A binder for this site on an S-layer domain protein has to cover a surface of mixed chemistry. Aliphatic side chains on helices lie beside strands and loops bearing charged and amide groups, so one interface must shield nonpolar atoms from water while accommodating polar ones. The structures and binding outcomes here are all computed predictions, with no measured affinities behind them.

Target sequence: MPLWGATDSDESKPKFLTDEQKKQCFATKSGWVLENGALTGNDNPNADPEILVAIGELATSIGSADITELEFITTSFDKSDGGTLQVRVRFNEAVDVTGTPQLTVVNDQRANHTLSYASGTGSNELVFSLTIAAGNAATSAGDELSLGANAVALNGGTIKDAGTSTNATITNAAGVGTAAGTITVVA

Starting design, a 68-residue minibinder: SNREERIAILKEMLREKERIARILRFFLEEFEKNGETDTPEYKEAERLYKIAMRRIKMLEERIRRLQQ

The binder meets the target with two helices. Each variant is made from the current lead, initially the starting design, and compared with it.

## Variant 1: I51M

The binder's I51, in helix 2, only grazes the target's I62, G63 and E93. With methionine there, predicted affinity falls sharply. The variant cannot be placed reliably on the target. Such light contacts explain little, though the branched isoleucine may hold a shape that flexible methionine cannot.

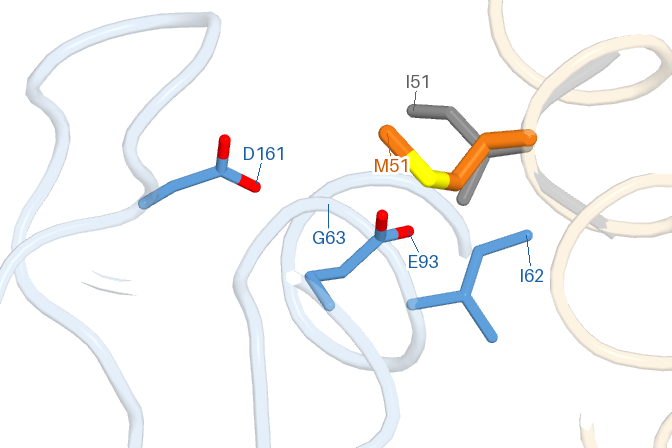
I51M laid onto the earlier design's pose near target I62, G63, E93 and D161, with the old side chain gray, the new one orange and target residues blue. These views use one predicted model apiece and draw its polar contacts as dashes; a bond that most other predictions lack is treated as absent in the text.

## Variant 2: R54K

R54, in helix 2, forms a salt bridge with the target's E93. Lysine makes a much poorer predicted binder, and no dependable binding arrangement emerges. Since the charge is preserved, arginine's longer reach or its broad, hydrogen-bonding guanidinium group probably matters.

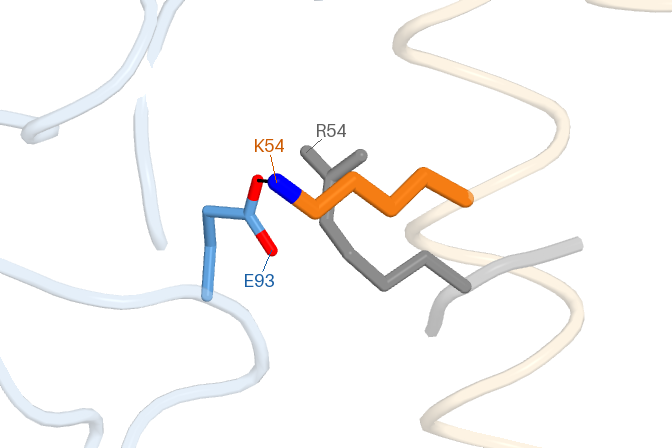
R54K beside target E93.

## Variant 3: R54Q

Neutral glutamine replaces the same partner of the target's E93. The modelled interaction gets far weaker. Q54 only brushes E93 and the binder moves, with its E44 leaving target I55 and its L48 leaving target L58. The salt bridge may help position the whole helix.

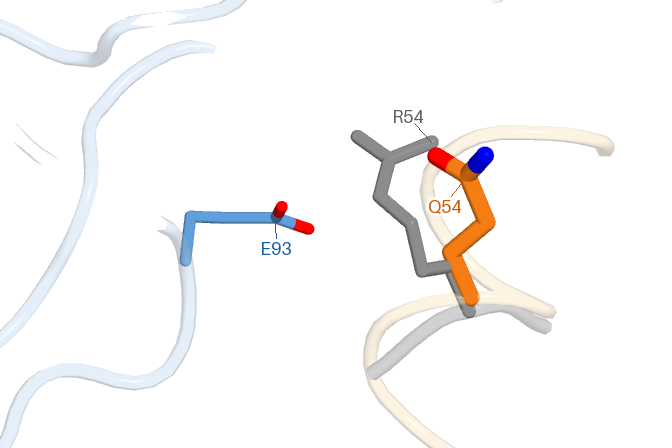
R54Q with target E93.

## Variant 4: L66E

L66, near the end of helix 2, lightly contacts the target's E69. Changing it to glutamate sends predicted affinity steeply down and leaves the binder's placement uncertain. Repulsion from E69 could contribute, as could the loss of leucine's nonpolar bulk.

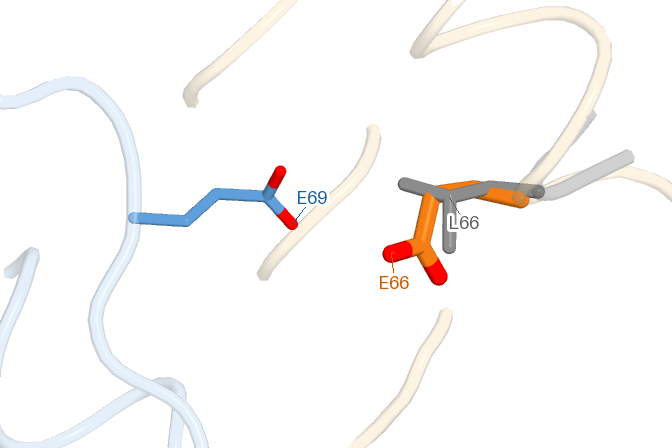
L66E laid onto the earlier design's pose near target E69.

## Variant 5: R55I

R55, in helix 2, hydrogen-bonds to the backbone of target I62 and S64, rests against N92 and E93, and forms a salt bridge with E93. With isoleucine, predicted affinity rises, and this variant becomes the current lead.

The binder's I55 still lies against target N92 and E93, without the polar bonds. Those bonds may not have repaid the cost of dehydrating and immobilizing a long, charged side chain, whereas a compact one covers the loop more cheaply.

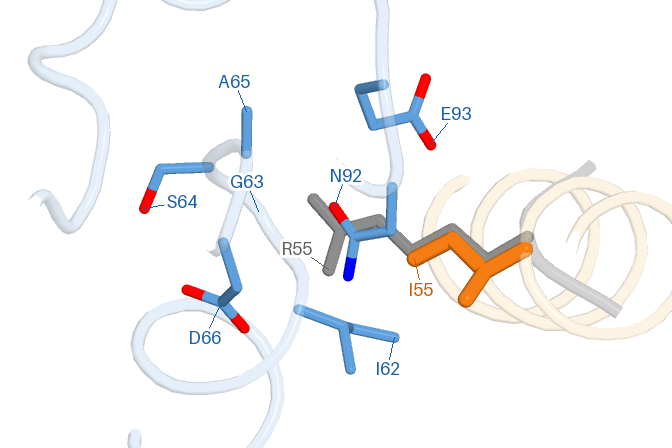
R55I among target I62, S64, N92 and E93.

## Variant 6: L59A

L59, in helix 2, makes only marginal contact with the target's T68. Trimming it to alanine yields a far poorer predicted binder that finds no reliable position. That contact hardly accounts for the drop; leucine may instead support the packing between the binder's helices.

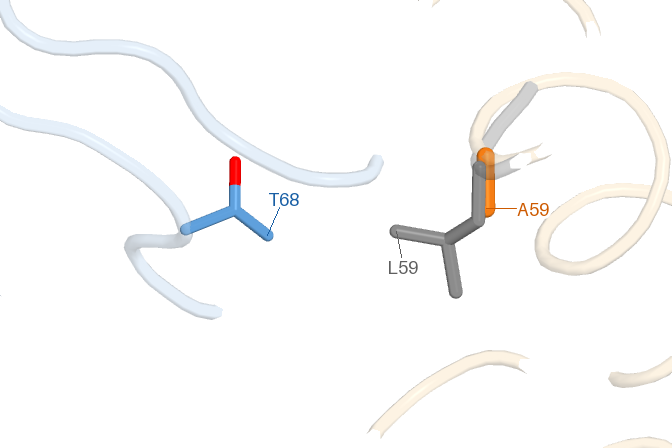
L59A near target T68.

## Variant 7: R6K

R6, in helix 1, pairs with the target's E69 and E71 and leans on E71 and A179, close to the like-charged R90. Lysine leaves predicted affinity about level, and the current lead keeps arginine. K6 retains the E69 salt bridge and the A179 contact, suggesting that the link to E71 is dispensable while a positive charge remains.

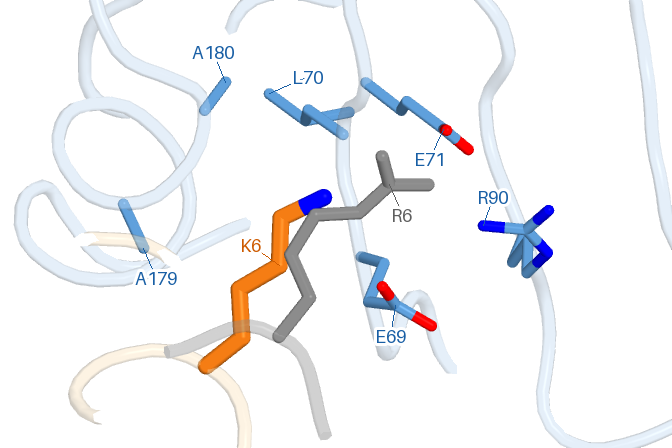
R6K with target E69, E71, R90 and A179.

## Variant 8: I20D

I20, in helix 1, sits against the target's L58 and I62. Aspartate makes the modelled interaction much weaker, with no trustworthy placement of the binder. A carboxylate is costly to remove from water, and this aliphatic patch probably offers nothing in return.

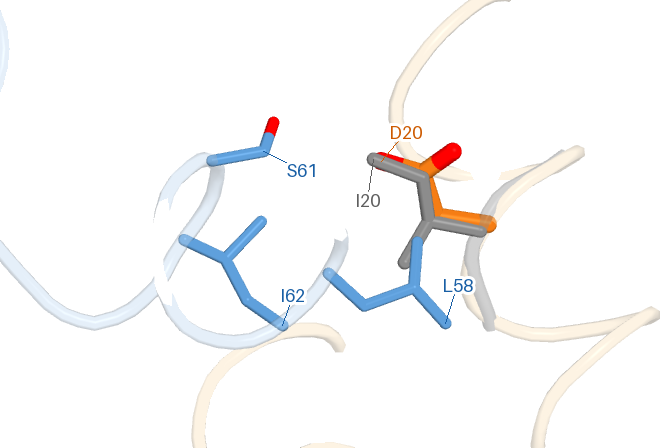
I20D laid onto the earlier design's pose near target L58, S61 and I62.

## Variant 9: R6Q

Glutamine replaces the arginine that bridges to the target's E69 and E71. Predicted affinity falls a long way, and the arrangement of the complex becomes uncertain. Because lysine is tolerated and a neutral amide is not, positive charge appears to be the requirement here.

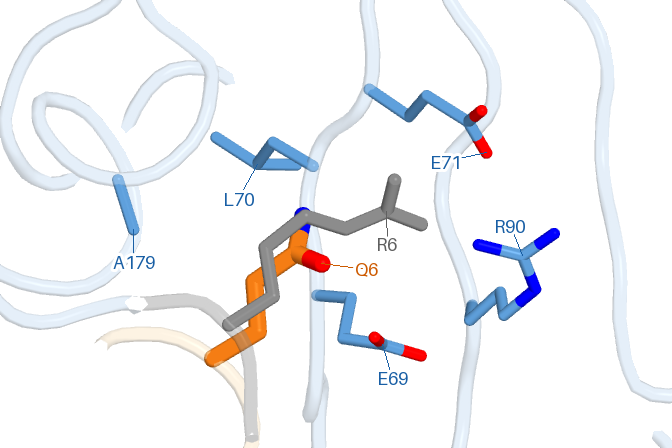
R6Q with target E69, E71, R90 and A179.

## Variant 10: L66T

Threonine replaces the leucine that skims the target's E69. The result is a much poorer predicted binder. T66 has no persistent contact, and the binder's R6, K17 and R62 lose their links to target E71, I62 and E69, respectively.

Repulsion cannot explain both changes tried here, since threonine is uncharged. Both remove a large nonpolar residue that may stabilize the end of the helix.

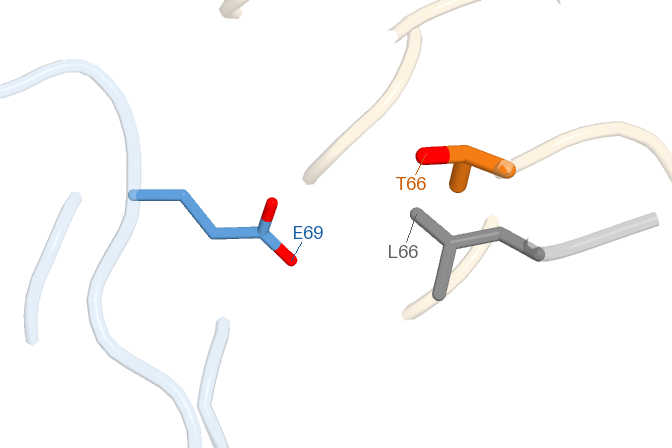
L66T near target E69.

## Variant 11: R54L

Leucine takes the place of the arginine paired with the target's E93. The modelled interaction weakens greatly, and no convincing binding position is found. Although a nonpolar residue suits neighbouring position 55, position 54 seems to need its ion pair.

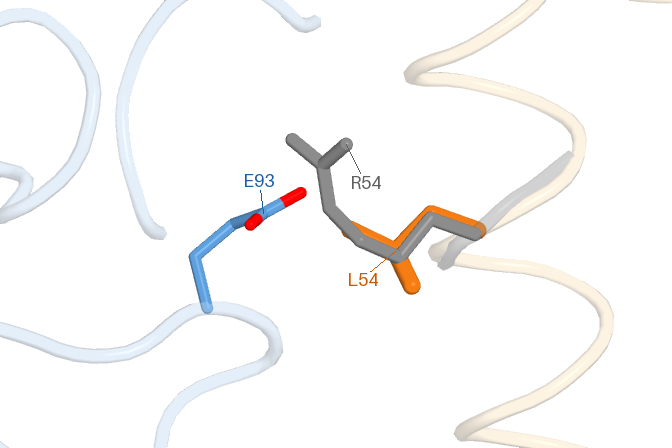
R54L laid onto the earlier design's pose beside target E93.

## Variant 12: M58Y

M58, in helix 2, rests on the target's N92. Tyrosine gives a better predicted binder, which becomes the current lead and carries R55I forward.

Y58 lies against target F91, N92 and N124 and hydrogen-bonds to the F91 backbone. The broad ring and its polar tip probably suit this amide-rich surface, enough to outweigh the binder's R62 no longer packing against target E69.

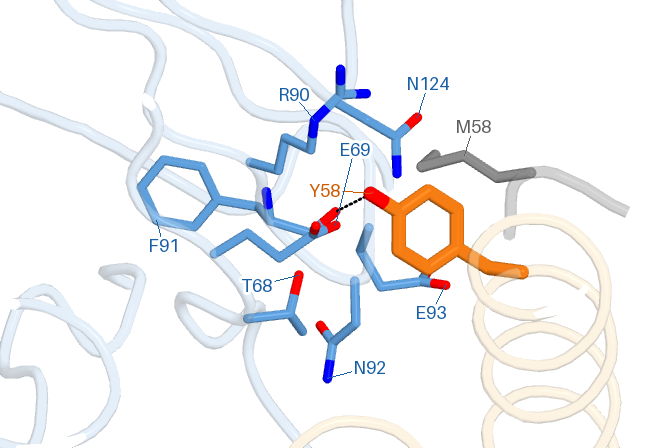
M58Y with target R90, F91, N92 and N124.

## Variant 13: R54M

Methionine offers a long, uncharged chain in place of the arginine bridging to target E93. Predicted affinity drops steeply. M54 makes no lasting contact, and the binder's K17 loses target I62. Neither length here nor charge in lysine suffices, which suggests that the guanidinium group itself is needed.

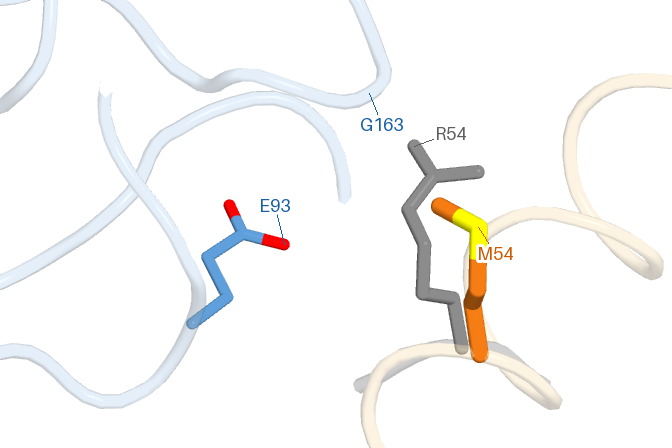
R54M near target E93 and G163.

## Variant 14: E44S

E44, in helix 2, is in faint contact with the target's I55 and A59. With serine, the modelled interaction is far weaker. S44 holds no stable contact and the binder repositions, its I23 leaving target W4 and its F27 leaving G31 and W32. The original contacts do not explain this, though serine's lower helix propensity might contribute.

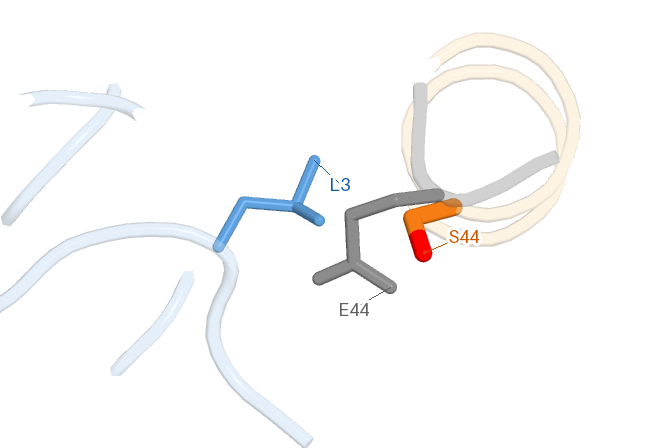
E44S near target L3, with the old binder laid onto the new pose.

## Variant 15: Y58F

This change removes the hydroxyl from Y58, which hydrogen-bonds to the target's F91 backbone and covers F91, N92 and N124. The variant is a far poorer predicted binder. F58 still touches those residues, and R90 too, but the hydrogen bond is gone and the binder sits differently. Tyrosine's advantage therefore appears to depend on its hydroxyl.

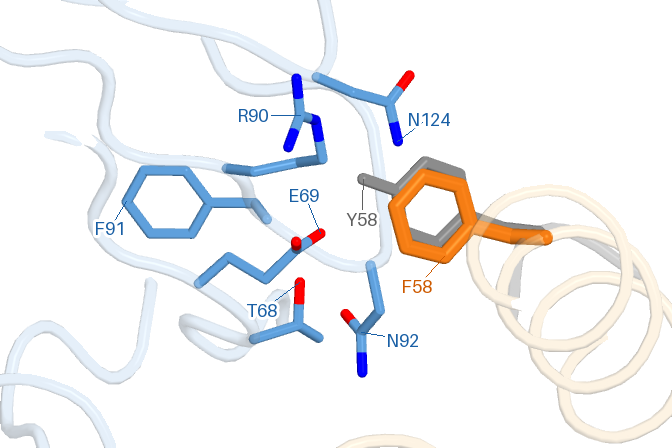
Y58F with target R90, F91, N92 and N124.

## Variant 16: F27Q

F27, in helix 1, nestles against the target's G31, W32 and I55. On changing it to glutamine, predicted affinity falls heavily. Q27 keeps no regular contact and the binder moves, separating its K17, I20 and Y58 from target I62, L58 and N124, respectively. The ring likely anchors this end of the interface in a way that a flexible amide cannot.

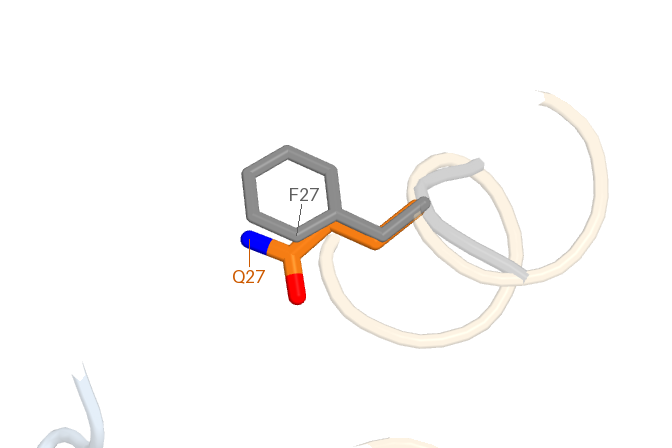
F27Q with the old binder laid onto the new pose and no target residue close enough to be drawn.

## Variant 17: L10Y

L10, in helix 1, lies against the target's E69. Tyrosine makes the modelled interaction much weaker. Y10 hydrogen-bonds to target T68 and E69 and leans on T68, and the binder's L48 gains contact with target L58. But the binder is displaced: its R6 loses target E71 and A179, and its I23 loses W4. The ring is probably too bulky to form its new bonds without disturbing the wider fit.

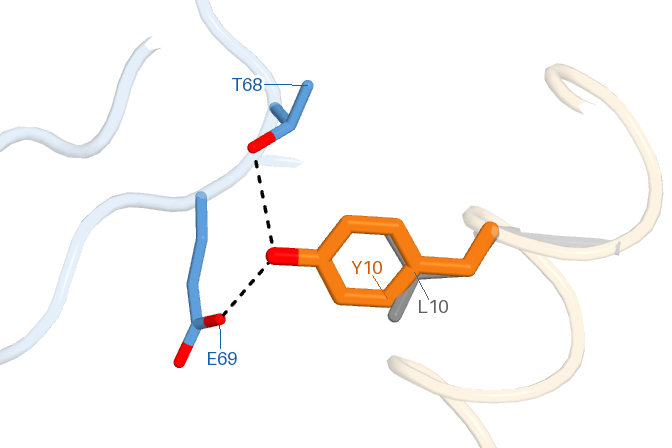
L10Y near target T68 and E69, with the old binder laid onto the new pose.

## What this target wants

The best design overall is R55I/M58Y, a far better predicted binder than the starting design, with a confidently modelled interface.

Final sequence: SNREERIAILKEMLREKERIARILRFFLEEFEKNGETDTPEYKEAERLYKIAMRIIKYLEERIRRLQQ

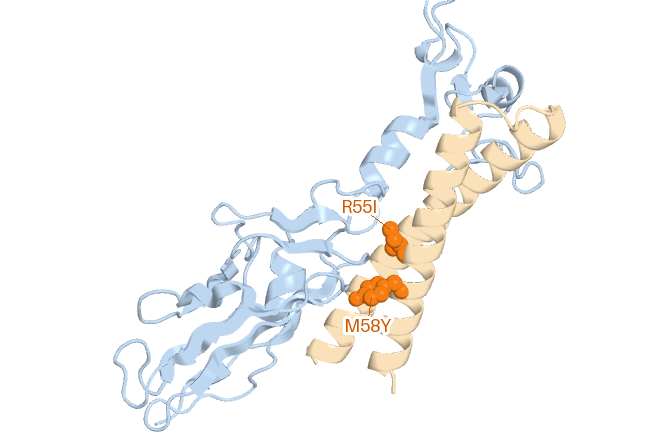
The whole final complex, with the target pale blue, the binder pale orange and the side chains that differ from the start as orange spheres.

On helix 1, the predictions favor a hydrophobic face, with the binder's I20 against target L58 and I62 and its aromatic F27 against G31, W32 and I55. Binder I23, L24 and F26 extend this face, though they remain untested. Position 6 needs a positive charge near target E69, from arginine or lysine, and position 10 fares better with leucine than with bulky tyrosine.

On helix 2, the predictions favor arginine at 54 for target E93, compact isoleucine at 55 against N92 and E93, and tyrosine at 58, whose hydroxyl can reach the F91 backbone.

They argue against charged or polar residues at the hydrophobic anchors, and against extra hydrogen bonds that displace the binder. They also favor keeping the binder's E44, I51, L59 and L66: each has little direct contact with the target, yet every change tried there greatly lowers predicted affinity.